# Tuning a nanobody against a bacterial ferredoxin

The target is a bacterial 2Fe-2S ferredoxin-type domain-containing protein. The nanobody's site on it combines a stretch of strand and loop with a neighbouring short, acidic helix.

Target sequence: MLILKQFNLENIKITFKVDGIETSVVGEKDKTVLDSAIDNDIDAPYSCRGGACATCIGKIKNGKVELEQNYILTDSELEDGLILTCQAYPKSENIYIDIDDV

Starting nanobody: QLQLVESGGGLVQPGGSLRLSCEASGFISDDYIDYWYRQAPGKQRELVAFITDSGITRYADSVKGRFTISRDNAKNTVYLQMNSLRPEDTAIYYCAKLNILGFVLEFYWGKGTPVTVSS

A model of the two together, with the target as the first chain:
Amino acid sequence: MLILKQFNLENIKITFKVDGIETSVVGEKDKTVLDSAIDNDIDAPYSCRGGACATCIGKIKNGKVELEQNYILTDSELEDGLILTCQAYPKSENIYIDIDDV
Amino acid sequence: QLQLVESGGGLVQPGGSLRLSCEASGFISDDYIDYWYRQAPGKQRELVAFITDSGITRYADSVKGRFTISRDNAKNTVYLQMNSLRPEDTAIYYCAKLNILGFVLEFYWGKGTPVTVSS
Repeated sequence: MLILKQFNLENIKITFKVDGIETSVVGEKDKTVLDSAIDNDIDAPYSCRGGACATCIGKIKNGKVELEQNYILTDSELEDGLILTCQAYPKSENIYIDIDDV
Repeated sequence: QLQLVESGGGLVQPGGSLRLSCEASGFISDDYIDYWYRQAPGKQRELVAFITDSGITRYADSVKGRFTISRDNAKNTVYLQMNSLRPEDTAIYYCAKLNILGFVLEFYWGKGTPVTVSS
């Protein structure tokens, strides 16, 4: 039972706003926000998938994520809530990513 | 989990003033931004103002000169002083906070507090 509390991030729901349409998908703790979008046919932008470019930008509007790498985003971009979806992993059960408002 | 609770909304006549409050509870990092947003009926939610942990402020053009965002760190409370209110300021006002700790980002909203400006 104590081990389950340490890994209690289950039932992850990620909502994407793309072209004015909100779509929710099931996320996984070990899968990036971008991979969850792609695996569920959400039209999220990407190019390299490795965090080396700014193509996979989204804006967090609810929830908690952890970035694997964060050397691309400026302080000003972070103040706007921008994240690299290709580097972002879910850290809460509900996450909302706005792809339109980047 | 970070929680935010707004208060201070209500009915006010044009030209009047209101002060909104947003009290935060839960973990608050040293690197954060506090926001006020609003959403009028039938419109998208829009940024009204923000204040950074270092005290830098920014305002939407539609409210500049009339609204003032401020923070009381001892109370973990952010304020929006709204002066010279107009009917177009009628909306549900939401506070929000972005916490940044290392590589972890979290963004949460308050429940909203309605503001109605009418005769």

Every structure and every change in binding described here is computed from modelled interfaces, and none is measured. Each mutant is compared with the template, meaning the best design so far. Residues are numbered sequentially along each chain, not by an antibody scheme, and belong to the nanobody unless marked as the target's.

## 1. Tyr108→Thr

Swapping Tyr108→Thr in CDR3 gives a predicted loss. The tyrosine rests against target Gly63, whereas the threonine mutant cannot be placed reliably on the target. A short, branched side chain may be unable to cover the backbone that glycine leaves exposed.

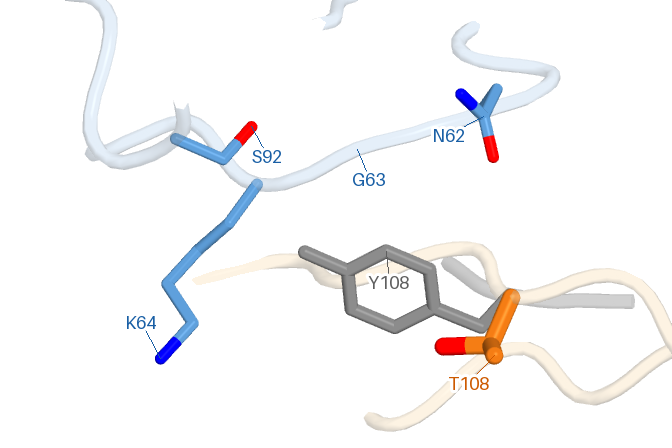
Tyr108→Thr near target Asn62, Gly63 and Lys64, with the old side chain gray, the new one orange and target residues blue. The close-ups each come from a single predicted structure, whose polar contacts are dashed; the description keeps to bonds found in a majority of the models.

## 2. Asn99→Gln and Phe103→Asn

With Asn99→Gln and Phe103→Asn together in CDR3, computed binding goes down. Asn99 has no stable contact, while Phe103 forms a backbone hydrogen bond with target Leu67 and lies against target Leu67 and Asn70. The mutant's position is uncertain, and the loss cannot be assigned to either swap alone.

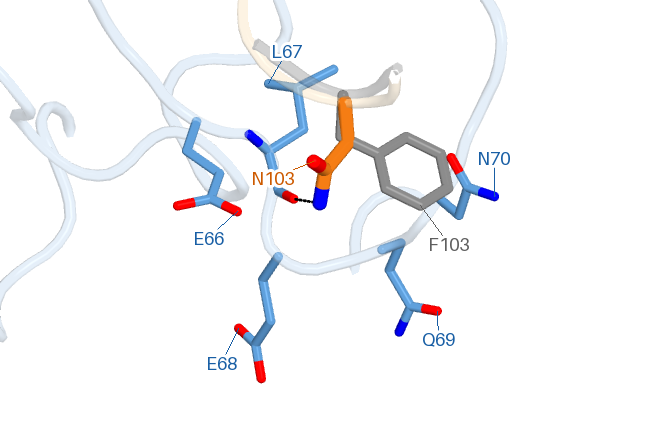
Phe103→Asn beside target Leu67, Gln69 and Asn70.

## 3. Glu106→Trp

The CDR3 swap Glu106→Trp is expected to hurt. Glutamate lies against target Lys64, an oppositely charged neighbour. Tryptophan removes that charge and adds a bulky ring, either of which could explain why no convincing complex emerges.

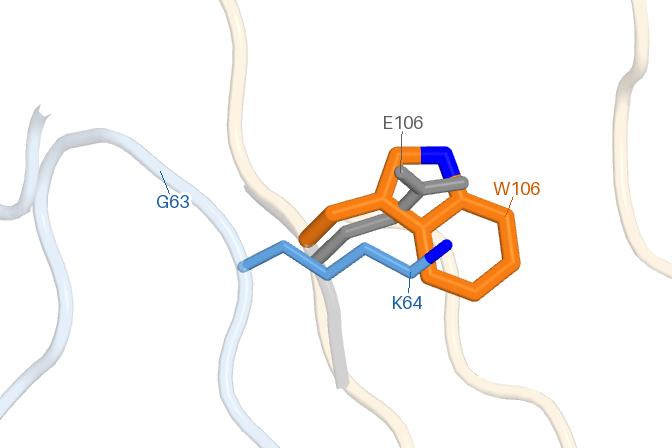
Glu106→Trp next to target Gly63 and Lys64.

## 4. Leu98→Arg

Leu98→Arg, early in CDR3, is predicted to diminish binding. Leucine sits against target Gly81, just past the helix, and the arginine mutant has no well-defined binding mode. Although acidic target residues are nearby, this spot probably lacks room for a long, charged side chain.

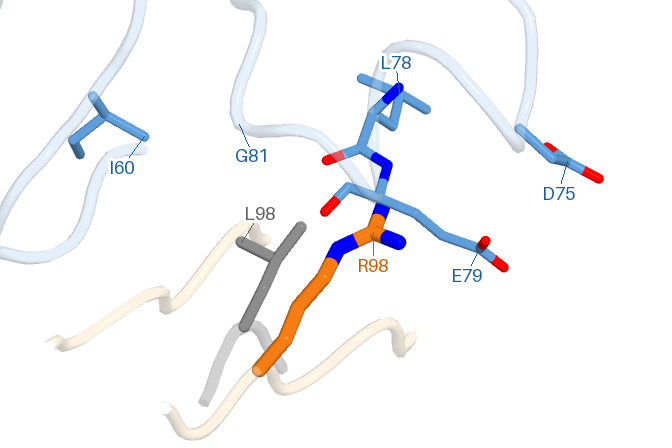
Leu98→Arg among target Ile60, Leu78, Glu79 and Gly81.

## 5. Phe103→Trp

Phe103→Trp leaves computed binding about the same. Like phenylalanine, tryptophan touches target Leu67 and Asn70 and keeps the backbone hydrogen bond to target Leu67. The larger ring finds no new partner, and the template keeps Phe103.

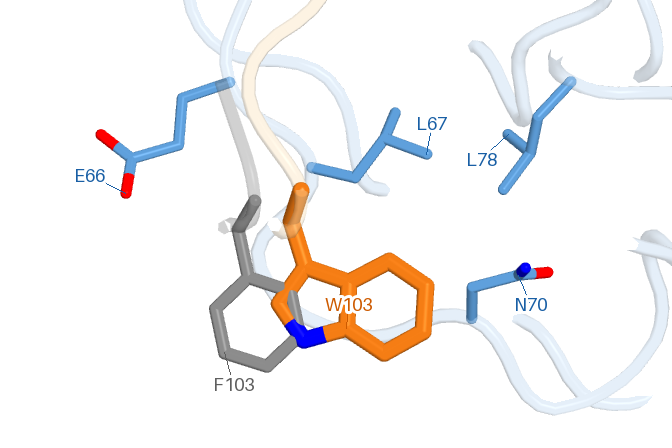
Phe103→Trp with target Glu66, Leu67 and Asn70.

## 6. Tyr108→Gln

The Tyr108→Gln mutant is less likely to bind, by the model. The ring that covers target Gly63 is gone, and the nanobody's placement becomes doubtful. As with threonine, a smaller, neutral side chain seems a poor substitute on this template, which is still the starting design.

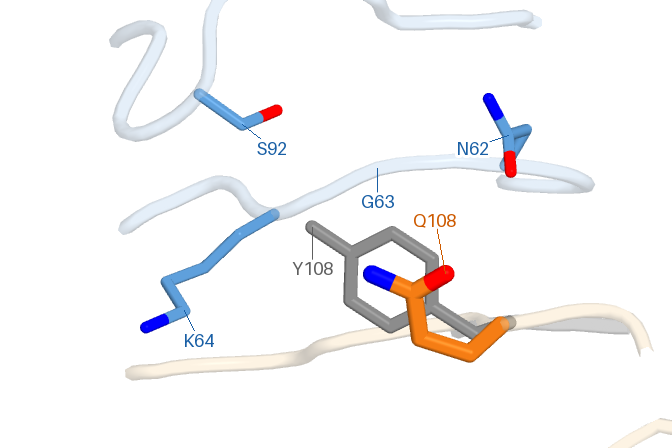
Tyr108→Gln near target Asn62, Gly63 and Lys64.

## 7. Ile33→Thr

In CDR1, Ile33→Thr brings a large predicted gain. Isoleucine only leans on target Glu79, whereas threonine hydrogen-bonds to that residue's backbone. Threonine keeps a branched shape but adds a hydroxyl, which likely suits this polar end of the helix.

The interface also shifts elsewhere. Framework Gln44 gains a hydrogen bond to target Lys17, Glu106 forms a salt bridge with target Lys64, and framework Trp109 settles against target Asn62, while Tyr108 leaves target Gly63. This mutant becomes the template.

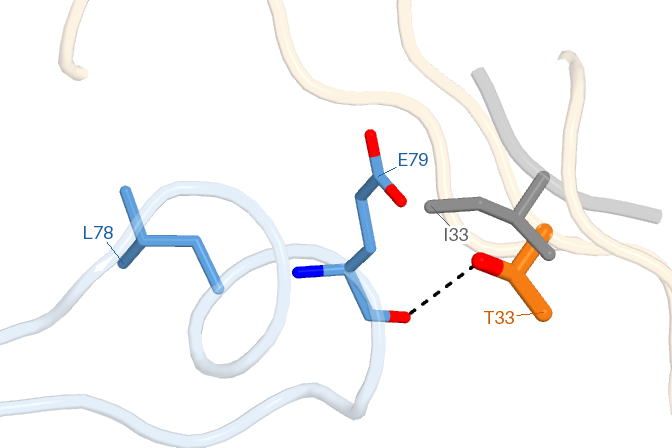
Ile33→Thr beside target Leu78 and Glu79.

## 8. Leu105→Lys

Computed binding goes down sharply with Leu105→Lys in CDR3. Leu105 pairs its backbone with target Val65 and nestles against target Leu67 and Ile83. Lysine yields no dependable complex, plausibly because its charge would have to shed water to enter this hydrophobic patch.

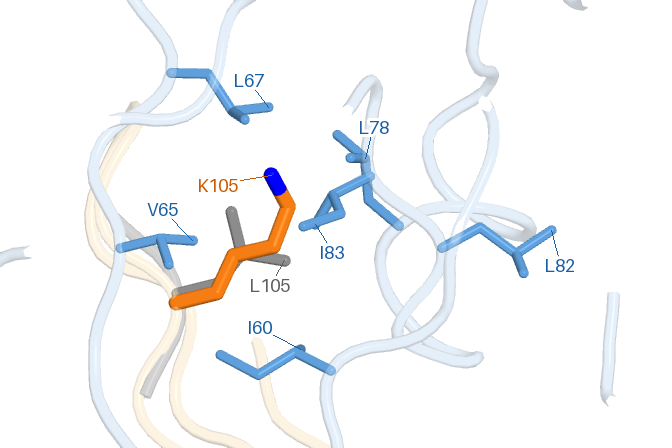
Leu105→Lys laid onto the template's pose, among target Val65, Leu67 and Ile83.

## 9. Phe103→Asn

On its own, Phe103→Asn makes little predicted difference. Asparagine preserves both the packing and the backbone pairing with target Leu67, and adds a hydrogen bond to that residue's backbone. The polar bond may offset the missing ring, or the side chain may simply matter little here. The swap is not carried forward.

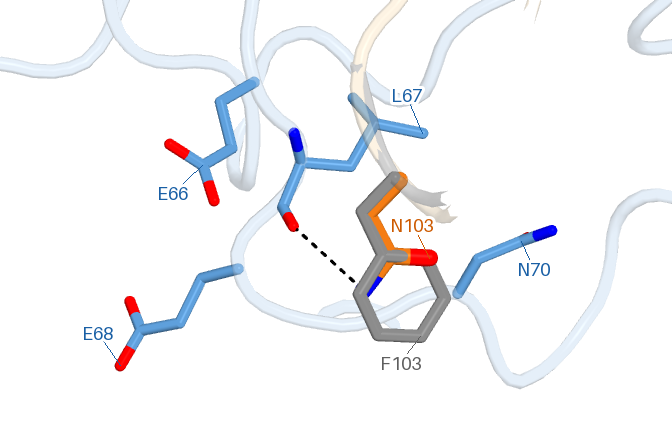
Phe103→Asn alongside target Glu66, Leu67 and Glu68.

## 10. Phe103→Trp and Leu105→Trp

Combining Phe103→Trp with Leu105→Trp produces a large predicted loss. In the template, these positions pair with the backbone of target Leu67 and Val65, respectively, but the mutant has no trustworthy placement. Since Trp103 is tolerated in the starting design, crowding at position 105 is a reasonable suspicion, though this pair cannot establish it.

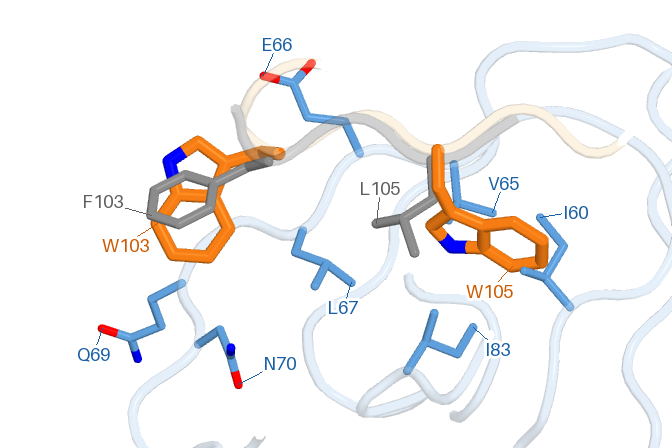
Phe103→Trp and Leu105→Trp laid onto the template's pose, near target Val65, Leu67, Asn70 and Ile83.

## 11. Phe103→Tyr

With Phe103→Tyr, computed binding holds roughly steady. Tyrosine retains the backbone bond and packing with target Leu67 and also reaches target Glu68 and Gln69. Touching more of this loop apparently adds little, so the template is unchanged.

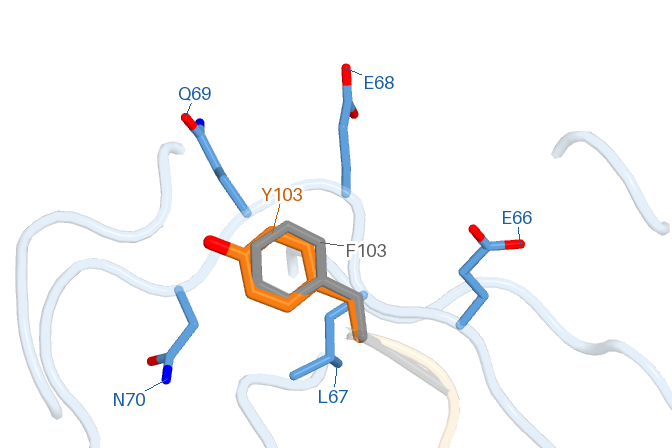
Phe103→Tyr with target Leu67, Glu68 and Gln69.

## 12. Glu106→Asp

Glu106→Asp is expected to hurt badly. In this template, glutamate lies along target Lys64 and forms a salt bridge with it, while the aspartate mutant cannot be positioned with any certainty. Aspartate has the same charge but is one carbon shorter, which suggests that charge is not enough without the reach to match.

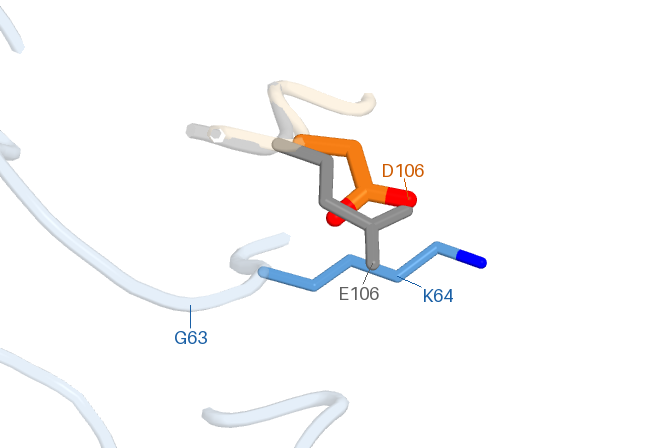
Glu106→Asp beside target Gly63 and Lys64.

## 13. Asp31→Arg

The CDR1 swap Asp31→Arg is predicted to boost binding. Aspartate holds a negative charge close to target Glu79. Arginine instead forms salt bridges with target Asp75 and Glu79, and also rests on the former and hydrogen-bonds to its backbone. Turning repulsion into attraction is the likely reason for the gain, and Arg31 joins Thr33 in the template.

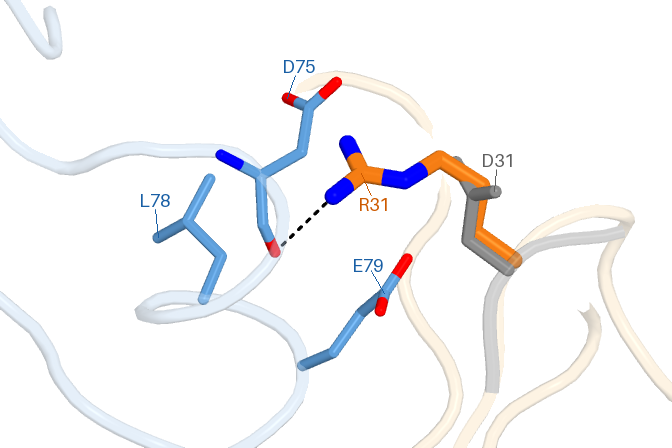
Asp31→Arg near target Asp75, Leu78 and Glu79.

## 14. Leu105→Trp

Leu105→Trp alone makes the nanobody far less likely to bind, by the model. Leucine fits against target Leu67 and Ile83, but tryptophan leaves the binding mode unresolved. Hydrophobicity alone thus seems insufficient: the large ring may crowd the patch and disturb the backbone pairing with target Val65.

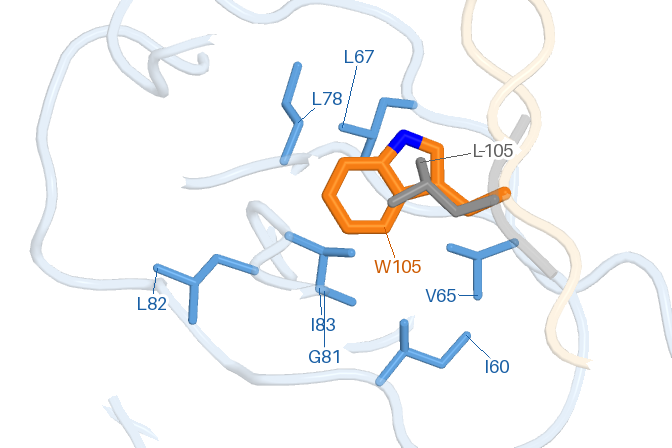
Leu105→Trp among target Val65, Leu67, Leu78 and Ile83.

## 15. Arg31→Glu and Ile100→Leu

Together, Arg31→Glu in CDR1 and Ile100→Leu in CDR3 send computed binding steeply down. In the template, Arg31 bridges to target Asp75 and Glu79, and Ile100 presses on target Leu78 and Glu79. No reliable arrangement is found for the mutant. Renewed repulsion from the acidic helix is plausible, but the altered branching at position 100 could also contribute.

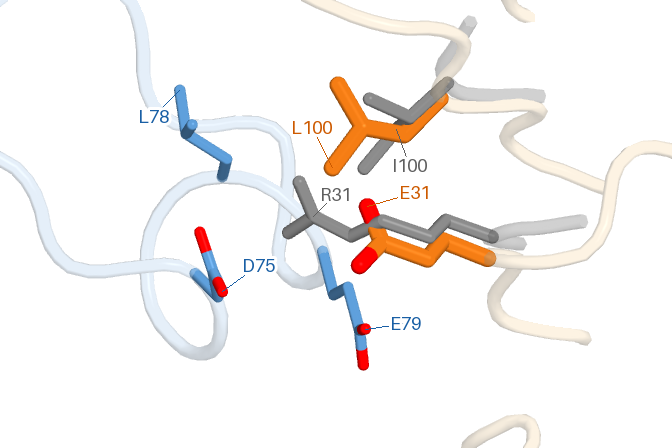
Arg31→Glu and Ile100→Leu with target Asp75, Leu78 and Glu79.

## 16. Leu98→Phe

For Leu98→Phe, the result is a large predicted loss. Leucine touches target Glu79 in this template, while phenylalanine also reaches target Ile60, Leu78 and Gly81. Leu105 gains packing on target Val65, but Gln44 loses its hydrogen bond to target Lys17 and Ile100 parts from target Glu79. The ring may win its local contacts by pushing the rest of the nanobody out of place.

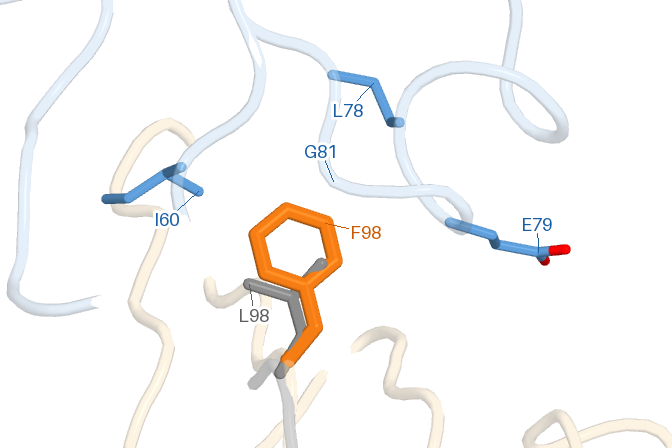
Leu98→Phe amid target Ile60, Leu78, Glu79 and Gly81.

## 17. Asn99→Gln and Tyr108→Arg

When Asn99→Gln is paired with Tyr108→Arg, computed binding goes up. Neither position touches the target consistently, before or after. Elsewhere, Leu98 gains contact with target Asp80 and Gly81, while Arg31 gives up its packing and backbone-directed hydrogen bond at target Asp75. These shifts do not clearly explain the gain, and neither swap can be credited alone. Both enter the template.

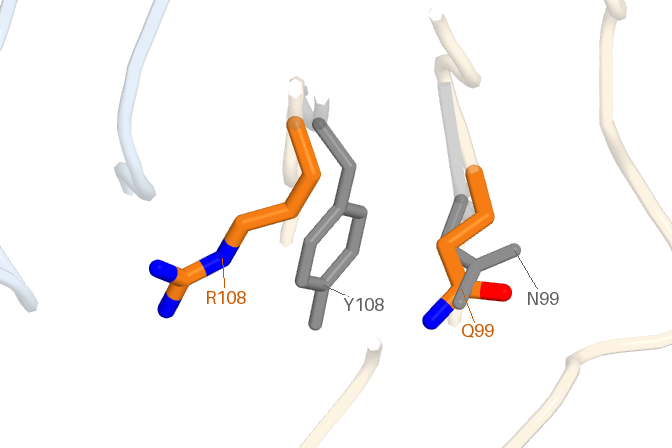
Asn99→Gln and Tyr108→Arg, with no target residue close enough to be drawn.

## 18. Phe107→Tyr

Phe107→Tyr in CDR3 is predicted to diminish binding. Both rings lie against target Ile60, Lys61 and Asn62, and the backbone bond with target Gly63 persists. However, Leu98 loses contact with target Gly81, as does Phe103 with target Gln69. Accommodating the hydroxyl may nudge the loop, and the template keeps Phe107.

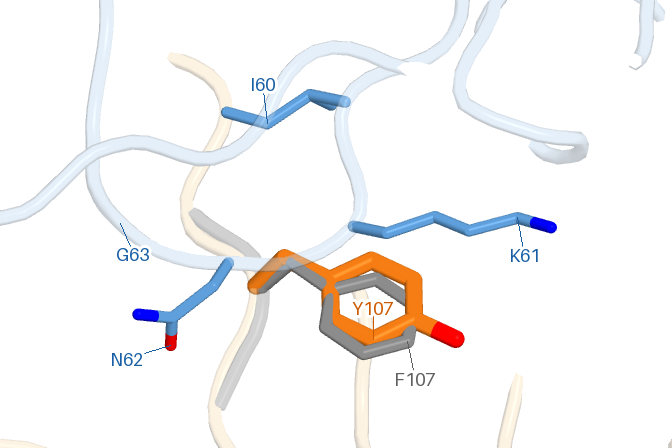
Phe107→Tyr against target Ile60, Lys61, Asn62 and Gly63.

## The resulting design

The best design is mutant 17, which carries Asp31→Arg, Ile33→Thr, Asn99→Gln and Tyr108→Arg. It shows a large predicted gain over the start, and its interface is modelled with confidence.

Final nanobody: QLQLVESGGGLVQPGGSLRLSCEASGFISDRYTDYWYRQAPGKQRELVAFITDSGITRYADSVKGRFTISRDNAKNTVYLQMNSLRPEDTAIYYCAKLQILGFVLEFRWGKGTPVTVSS

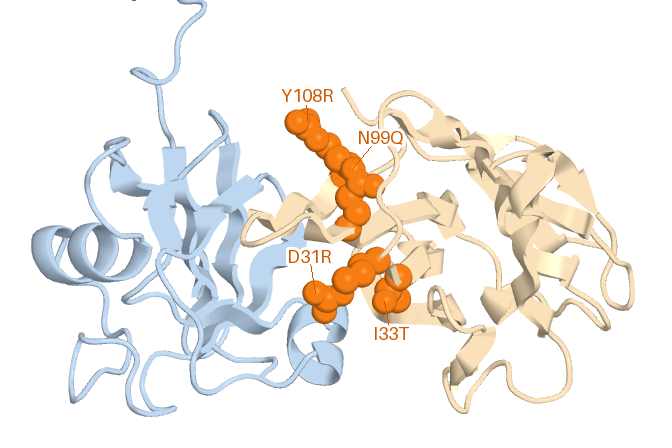
The whole final complex, with the target pale blue, the nanobody pale orange and the side chains that differ from the start as orange spheres.

## What this target wants from a binder

The predictions favor a CDR3 that runs along the target's backbone. Positions 103, 105 and 107 pair with target Leu67, Val65 and Gly63, and framework Trp109 adds a hydrogen bond to the backbone of target Lys61. Along this stretch, the preferred side chains are leucine at 105 for the hydrophobic patch, glutamate at 106 beside target Lys64, and phenylalanine at 107. Position 103 is permissive, accepting tryptophan, tyrosine or asparagine as single swaps.

At the acidic helix, the model favors a positive charge at 31 for target Asp75 and Glu79, a small hydrogen-bonding residue at 33, and leucine at 98. Ile100 also rests on the helix, though its role is not tested alone. Gln99 and Arg108 are favored as a pair, without steady target contacts.

The predictions argue against added bulk or charge at 98 and 105, a shorter or much bulkier residue at 106, and a ring hydroxyl at 107. An acidic residue at 31 also appears unfavorable. Asp53 in CDR2 remains near target Glu79 and may pay a similar penalty, but no mutant tests it.